The binder covered a patch of β-strands and flanking loops on the catalytic domain of YqjB, a putative L,D-transpeptidase from Bacillus subtilis. The patch offered exposed isoleucine, valine, alanine and leucine side chains, with polar and charged groups around them.

Target sequence: PYVIVNKRTNELAVILDNKVEGVYSVATGKTDDLTPEGEFSVTVKAENPYYRKKNIEGGSPDNPLGARWIGFDAKGTDGRIYGIHGTNREESVGKFVSNGCIRMHNDEVVHLFQTIPVGTRVLIT

Starting minibinder, 63 residues: MNYEKLSSEELFEMLKKLVKEYKKTKSKKVLEKIFLIEMVLYRRGKYGEDKNWKEIQKYMKYQ

Modelled complex:
């Protein structure tokens, strides 16, 4: 599979076998430079991710990462810094509000998580 | 359609037409074509082709 994120429109597309499987609304960085541009690979996947910055358990309604973490290797990182994830603020999806990660509605990121394996290419434009 | 078989110039002209169509119709099918073409153009620009890449990249950024 292949994933494309368009930061101009805040849309994410999933491509399987040269066909678009789905297009989803996302939130991206407050400023253009916060969400890295380029082609990366998914390196880490986690269900109900722990939010280390504030020590919030996975699955908690207070956890800003929501239901899933799909990390990618932007800027030489190992998939634990930049990622596609859920949210505890569903109304923020579609807006330029993040610190660099890509937010999705929780039900949609659960579907994406099931669809794409580690090694999936992610293009952010 | 196999967009990989088309030249970057052909794809860019198609992209401009599809973006105009999408703004009018908001067609999901048109949006899907846009994403597929952008994937091909971006990868060509990044990995080898830079002849028109700056113009194409600027268009995709500010559409």

All structures were computed, and every verdict on binding came from a prediction about the interface, not a measurement.

At the start, the binder's second helix made most of the contacts, laying Leu31, Phe35, Leu36, Met39 and Tyr42 across the strands. In each round, a script made replacements in the parent sequence, the best design up to then. They were carried forward only if predicted binding improved.

## Round 1

S8N+K28R+M39Y+Y47F altered one interface residue, the binder's Met39, which lay against target Tyr2, Ile4 and Ile15. Ser8, Lys28 and Tyr47 had no lasting contacts. The variant's predicted binding was stronger than that of the starting design, and it became the parent sequence.

Tyr39 kept methionine's partners, Arg28 reached target Val23, and Phe47 grazed target Thr125, while Asn8 stayed unengaged. An aromatic ring may have covered the hydrophobic strand surface better, but the four effects could not be separated.

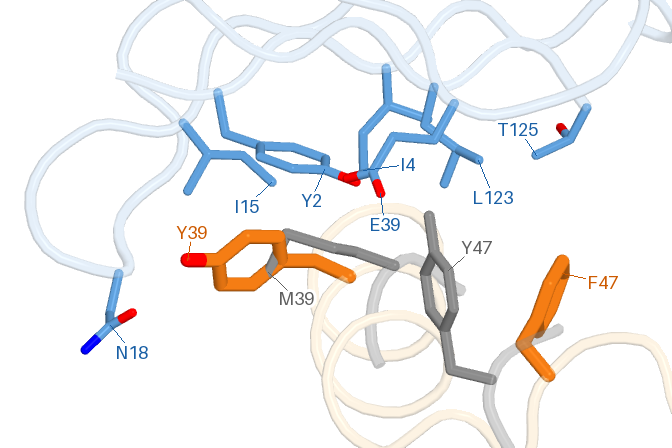
M39Y and Y47F, with old side chains gray, new ones orange, and target residues including Tyr2, Ile4, Ile15 and Thr125 blue. Dashes in these pictures mark polar contacts in a single prediction; some don't hold up in repeat predictions, and the text doesn't count them.

## Round 2

V19E+N52S replaced the binder's Val19 in helix 1 and Asn52 in a loop, neither in steady contact with the target. With these replacements, the complex was predicted to be about as stable as before, and the parent sequence stood.

Glu19 formed a hydrogen bond to target Asn6 and a salt bridge with target Arg8; Ser52 found no partner. The cost of stripping water from charged groups may have offset the new bonds.

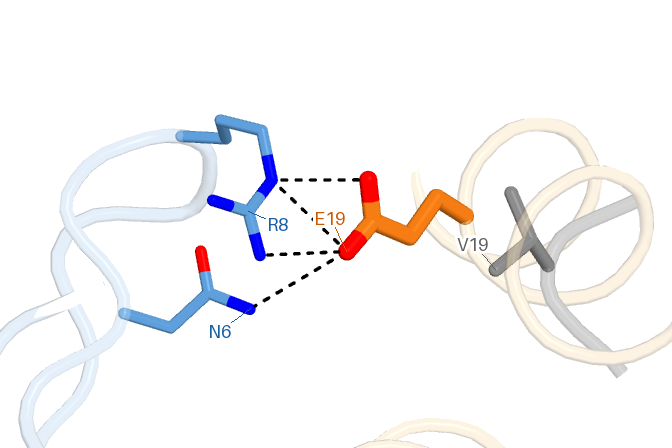
V19E beside target Asn6 and Arg8.

## Round 3

L31Y+W53E changed the binder's Leu31, which rested on target Glu11, and Trp53 in helix 3, which leaned on target Arg8. Given this pair, the binder was expected to bind far worse.

The variant could not be placed reliably, leaving its contacts unknown. Tyrosine may have been too bulky at position 31, or glutamate a poor substitute for the broad indole face, even near an arginine.

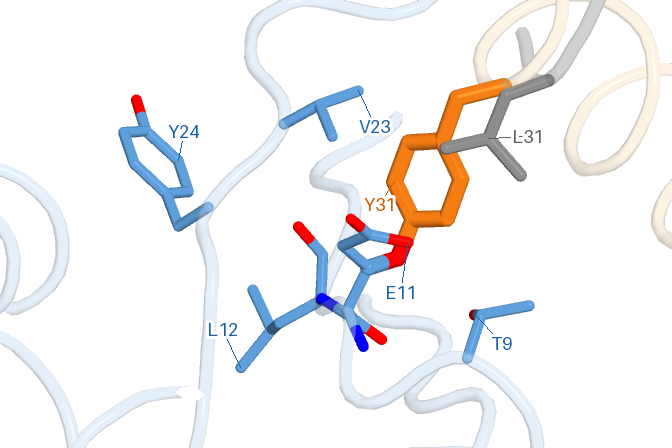
L31Y with target Thr9, Glu11, Leu12, Val23 and Tyr24.

## Round 4

F35N+W53L replaced the binder's Phe35, which spanned target Ile4, Asn6, Glu11, Ala13 and Val23, along with Trp53, next to target Arg8. In this binder, the pair sharply reduced predicted binding.

No dependable arrangement of the complex emerged. A small polar asparagine probably could not cover the nonpolar centre of the site, though shrinking Trp53 may also have mattered.

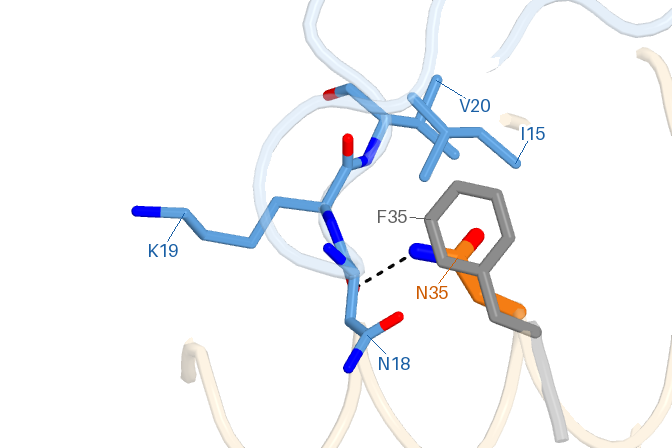
F35N, with the old binder laid onto the new pose, near target Ile15, Asn18, Lys19 and Val20.

## Round 5

E32M+L36E moved a negative charge one turn along helix 2. The binder's Glu32 had touched target Val20, and Leu36 had touched target Lys19 and Val20. For this variant, computed affinity declined slightly.

Met32 reached both Val20 and Val23 of the target, whereas Glu36 kept only Val20 and formed no salt bridge with Lys19. A carboxylate against valine plausibly cost a little more than the methionine gained.

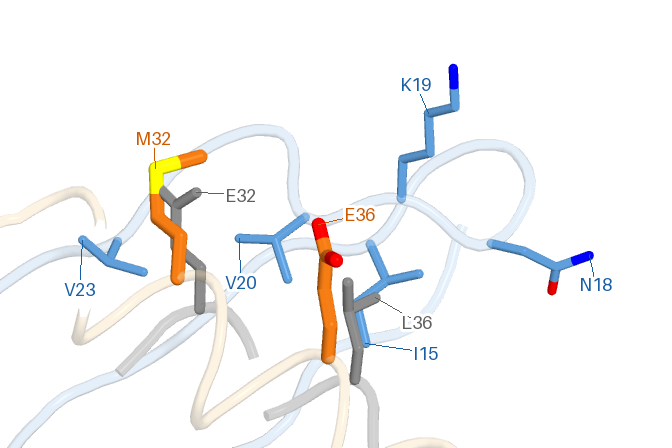
L36E and E32M near target Ile15, Lys19, Val20 and Val23.

## Round 6

E32Y+R43W put aromatic rings in place of the binder's Glu32, on target Val20, and Arg43, which only brushed target Tyr2. Modelled binding strength seemed lower than for the parent sequence.

Tyr32 covered target Val20 and Val23, but binder Arg28 lost its hold on Val23, and Trp43 found no steady partner. The tyrosine may simply have displaced a neighbour while the tryptophan added unused hydrophobic surface.

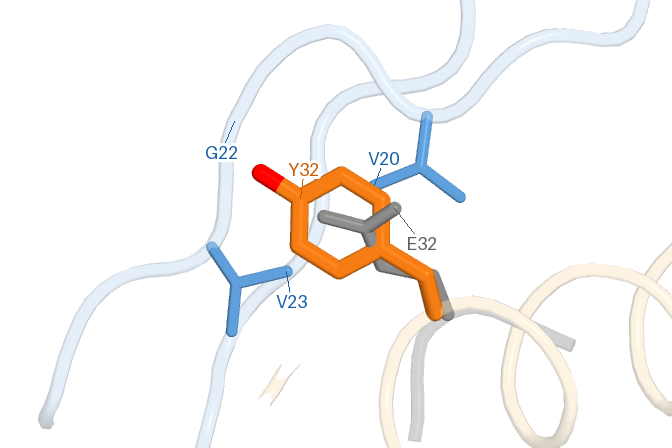
E32Y with target Val20, Gly22 and Val23.

## Round 7

Y39M+R43Y replaced the binder's Tyr39, seated on target Tyr2, Ile4 and Ile15, and Arg43, at the fringe of Tyr2. This variant's predicted binding was weaker than that of the parent sequence.

Met39 held target Tyr2 and Ile4 but lost Ile15, while Tyr43 settled against Tyr2. A ring one turn further along the helix apparently did not make up for the one removed.

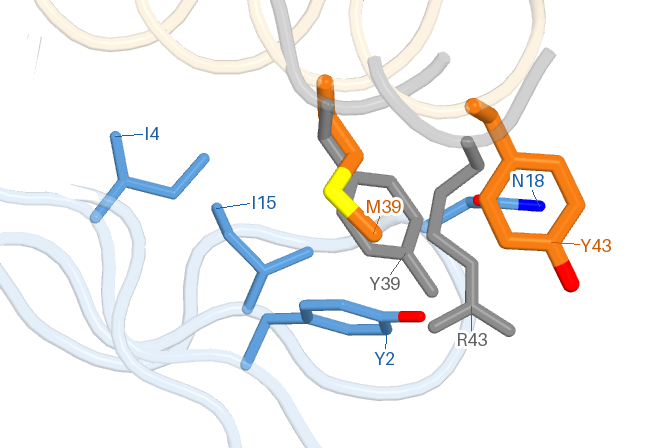
Y39M and R43Y with target Tyr2, Ile4, Ile15 and Asn18.

## Round 8

F35S+F47Y+Q57W+K61W changed the binder's central Phe35 and three peripheral residues: Phe47 skimmed target Thr125, and Gln57 and Lys61 skimmed target Arg8. With all four, the complex was predicted to be less stable.

The binder's position became uncertain. Serine probably left the surface around target Ile4, Ala13 and Val23 uncovered, although the other replacements could have shared the blame.

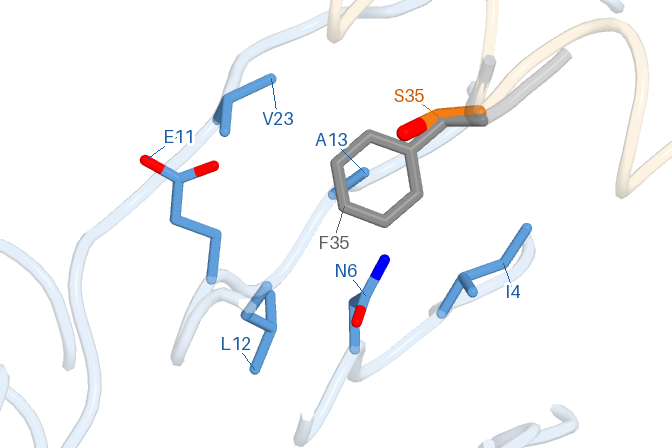
F35S among target Ile4, Asn6, Glu11, Ala13 and Val23.

## Round 9

Y42K+M60T replaced the binder's Tyr42, which lay over target Glu39 and Leu123, and Met60, which touched target Arg8. So altered, the binder was expected to bind worse.

No trustworthy contacts could be read. Lysine might in principle have paired with target Glu39, but the loss of nonpolar cover for Leu123, or of the methionine contact, perhaps counted for more.

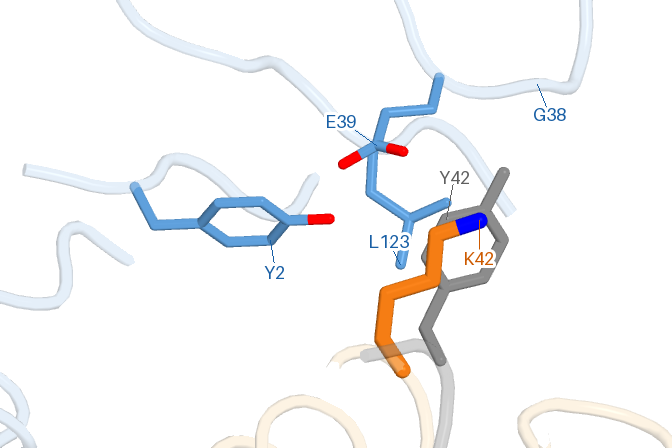
Y42K with target Tyr2, Gly38, Glu39 and Leu123.

## Round 10

N52S+Y62K changed the binder's loop residue Asn52 and Tyr62 near its C-terminus, both without steady target contacts. The pair boosted predicted binding and entered the parent sequence.

Neither new side chain engaged the target. Elsewhere, binder Tyr42 gained a hydrogen bond to target Glu39, and Trp53 and Gln57 met target Leu123 and Thr125, respectively. Target Arg8 lost its salt bridge with binder Glu38 and its contact with Met60. The loop and helix 3 may have resettled, but direct contacts did not explain the gain.

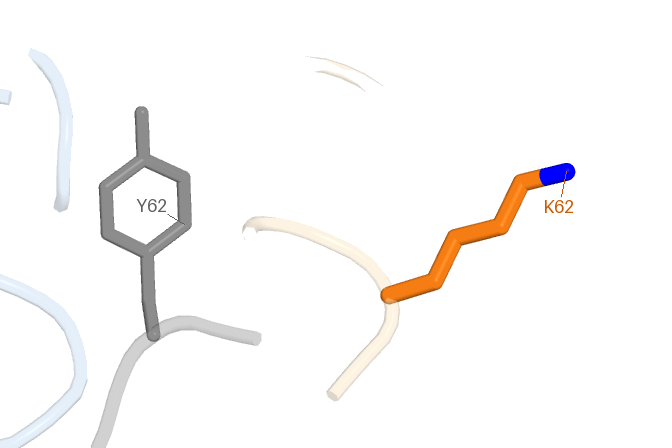
Y62K, with the old binder laid onto the new pose and no target residue close enough to draw.

## Round 11

E38N+Y39M altered neighbours in helix 2: binder Glu38, then without a steady partner, and Tyr39, on target Tyr2, Ile4 and Ile15. Computed affinity declined steeply.

The complex had no well-defined geometry. Losing the ring at 39 fitted the decline in round 7, and removing an acid from the vicinity of target Arg8 may have deepened it.

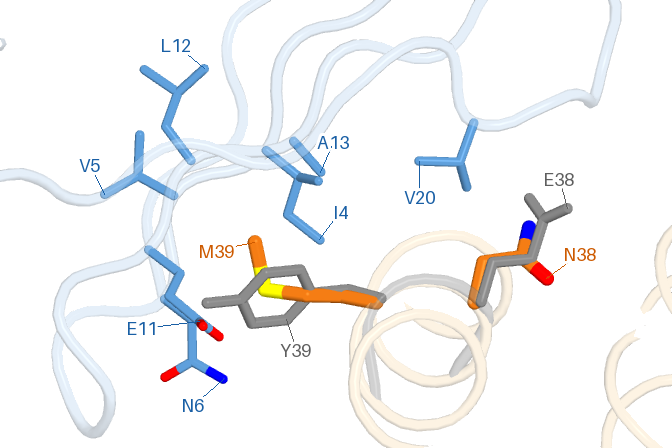
Y39M and E38N, with the old binder laid onto the new pose, near target Ile4, Asn6, Glu11 and Ala13.

## Round 12

V19E+Y42M replaced the binder's unengaged Val19 and its Tyr42, which touched target Leu123 and hydrogen-bonded to target Glu39. Modelled binding strength seemed higher than for the parent sequence, and both replacements were kept.

Glu19 again bonded to target Asn6 and Arg8. Met42 gave up the hydrogen bond but touched target Tyr2 as well as Glu39 and Leu123, and binder Glu38 took over from Tyr39 on target Ile4. Since V19E had brought no net gain in round 2, the flexible methionine may have made the difference, alone or together with the salt bridge.

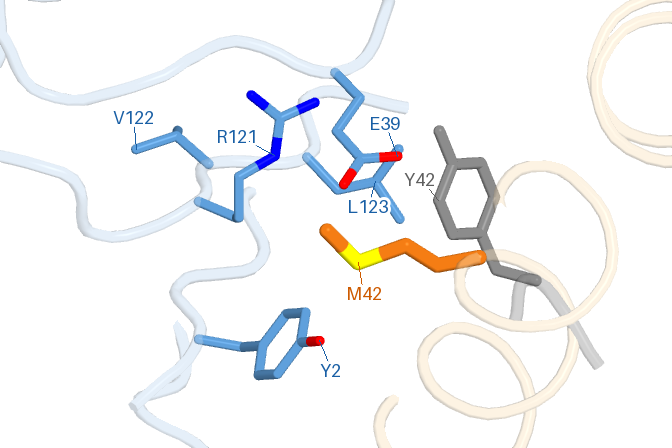
Y42M with target Tyr2, Glu39, Arg121 and Leu123.

## Round 13

R28I+W53L replaced the binder's Arg28, on target Val23, and Trp53, which by then covered target Gly38, Leu123 and Thr125. Predicted binding was weaker than that of the parent sequence.

Ile28 retained Val23, but Leu53 only grazed target Glu39 and Leu123. Binder Gln57 and Lys61 also lost their polar bonds to target Glu37. Leucine seemed too small to brace helix 3 against this edge, although its effect was not isolated.

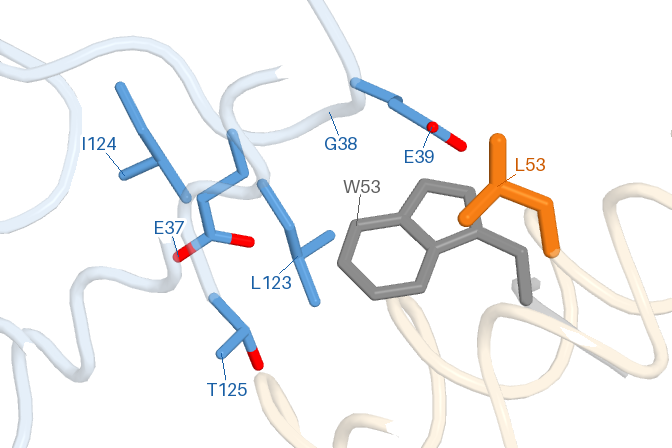
W53L near target Glu37, Gly38, Glu39, Leu123 and Thr125.

## Round 14

E19W+R28L exchanged two charged binder residues for hydrophobic ones: Glu19, bonded to target Asn6 and Arg8, and Arg28, against target Val23. With this pair, the complex was predicted to be far less stable.

Trp19 lay against target Asn6 and Thr9 without the hydrogen bond or salt bridge, and Leu28 made no lasting contact. Binder Tyr22 also lost its hydrogen bond to target Glu11. Bulk was probably a poor trade for matched polar groups on this rim.

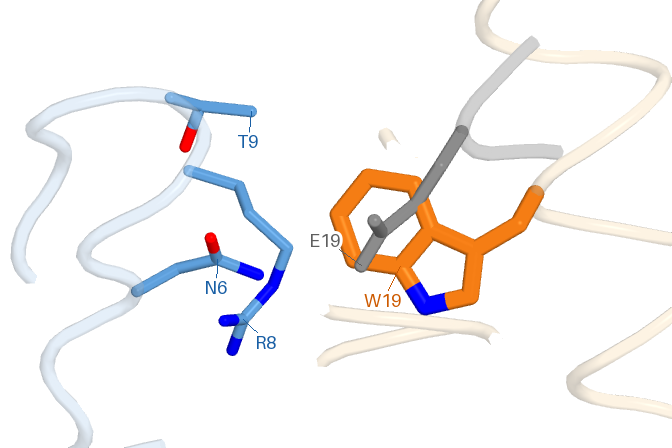
E19W with target Asn6, Arg8 and Thr9.

## Round 15

F35R+W53A replaced the binder's Phe35, nestled among target Ile4, Asn6, Glu11, Leu12, Ala13 and Val23, and Trp53, over target Gly38, Leu123 and Thr125. Given these, the binder was expected to bind far worse.

It found no convincing seat on the target. Burying arginine's charge among nonpolar residues was likely costly despite nearby Glu11, and alanine offered little of tryptophan's surface.

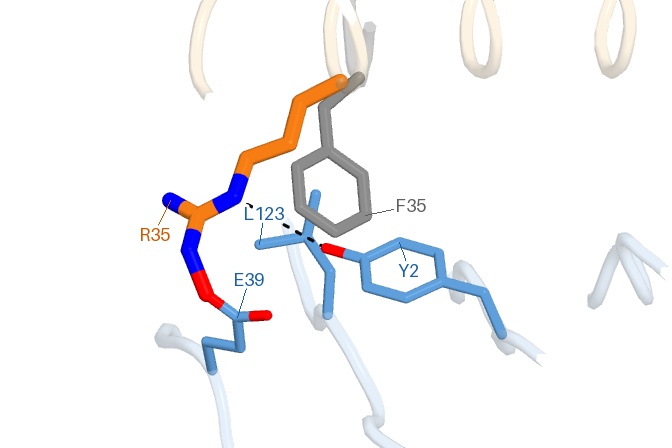
F35R, with the old binder laid onto the new pose, near target Tyr2, Glu39 and Leu123.

## Round 16

Y39M+M42Y restored two starting residues. Binder Tyr39 had touched target Tyr2 and Ile15 and hydrogen-bonded to Asn18, while Met42 had touched target Tyr2, Glu39 and Leu123. The swap reduced predicted binding.

Met39 lost Tyr2 and the hydrogen bond. Tyr42 kept methionine's partners and regained its bond to Glu39, but binder Trp53 slipped off target Gly38 and Thr125. Where the ring sat appeared to matter, since the composition was unchanged.

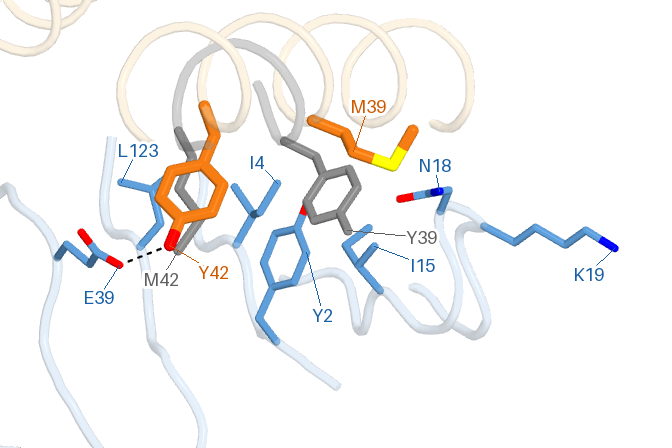
M42Y and Y39M near target Tyr2, Ile15, Asn18, Glu39 and Leu123.

## Round 17

K46N+K61S replaced two binder lysines. Loop residue Lys46 formed a salt bridge with target Glu39 but sat near the like charge of target Arg121, and Lys61 paired with target Glu37. Computed affinity improved, and both replacements were carried forward.

Neither Asn46 nor Ser61 held the target. However, binder Gly48 formed a backbone-to-backbone hydrogen bond with target Glu39, and binder Glu38 and Phe47 engaged target Thr125, while Trp53 left target Gly38 and Leu123. Relief of the repulsion may have let the loop approach, outweighing two salt bridges.

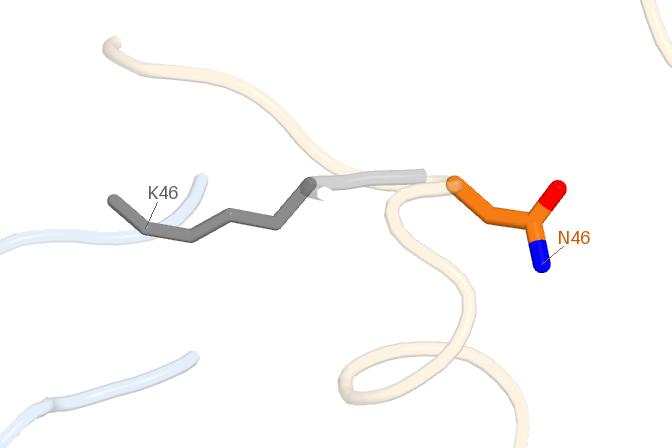
K46N, with the old binder laid onto the new pose and no target residue close enough to draw.

## What the predictions favored

The round 17 design was the best overall. Its predicted binding was far better than at the start, and its interface was modelled with moderate confidence.

Final sequence: MNYEKLSNEELFEMLKKLEKEYKKTKSRKVLEKIFLIEYVLMRRGNFGEDKSWKEIQKYMSKQ

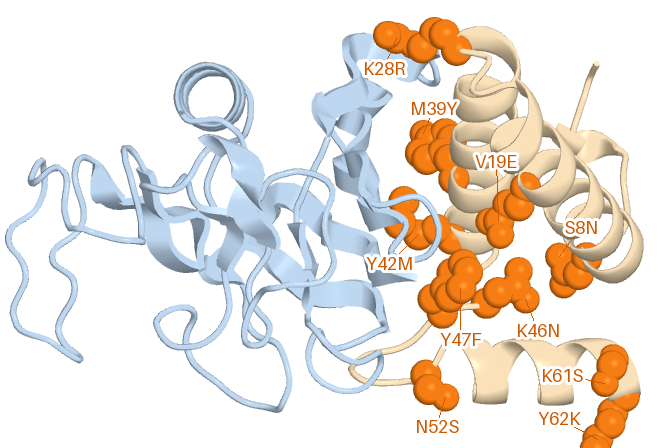
The whole final complex, with the target pale blue, the binder pale orange, and side chains that differ from the start as orange spheres.

The predictions favored a largely hydrophobic helix face across the target's strands. At its centre, binder Phe35 covered target Ile4, Ala13 and Val23, flanked by Leu31 and Leu36. Tyrosine at 39 gave target Tyr2 and Ile15 a ring and Asn18 a hydrogen bond, while flexible methionine at 42 spanned target Tyr2 and Leu123. Binder Phe47 and Trp53 extended the aromatic cover to target Thr125, and Arg28 reached target Val23.

At the rim, the favored design matched polar groups: binder Glu19 and Glu38 faced target Asn6 and Arg8, Tyr22 bonded to target Glu11, and the loop backbone bonded to target Glu37 and Glu39. Because replacements always came in groups, these preferences for single positions remained inferences.

The predictions disfavored combinations that put polar or charged residues at binder position 35, shrank Trp53, returned methionine to 39, or placed a charge at 36 or 42. The same held for those adding bulky rings at 19, 31, 32 or 43. A positive charge near target Arg121 also seemed best avoided, even when it brought a salt bridge.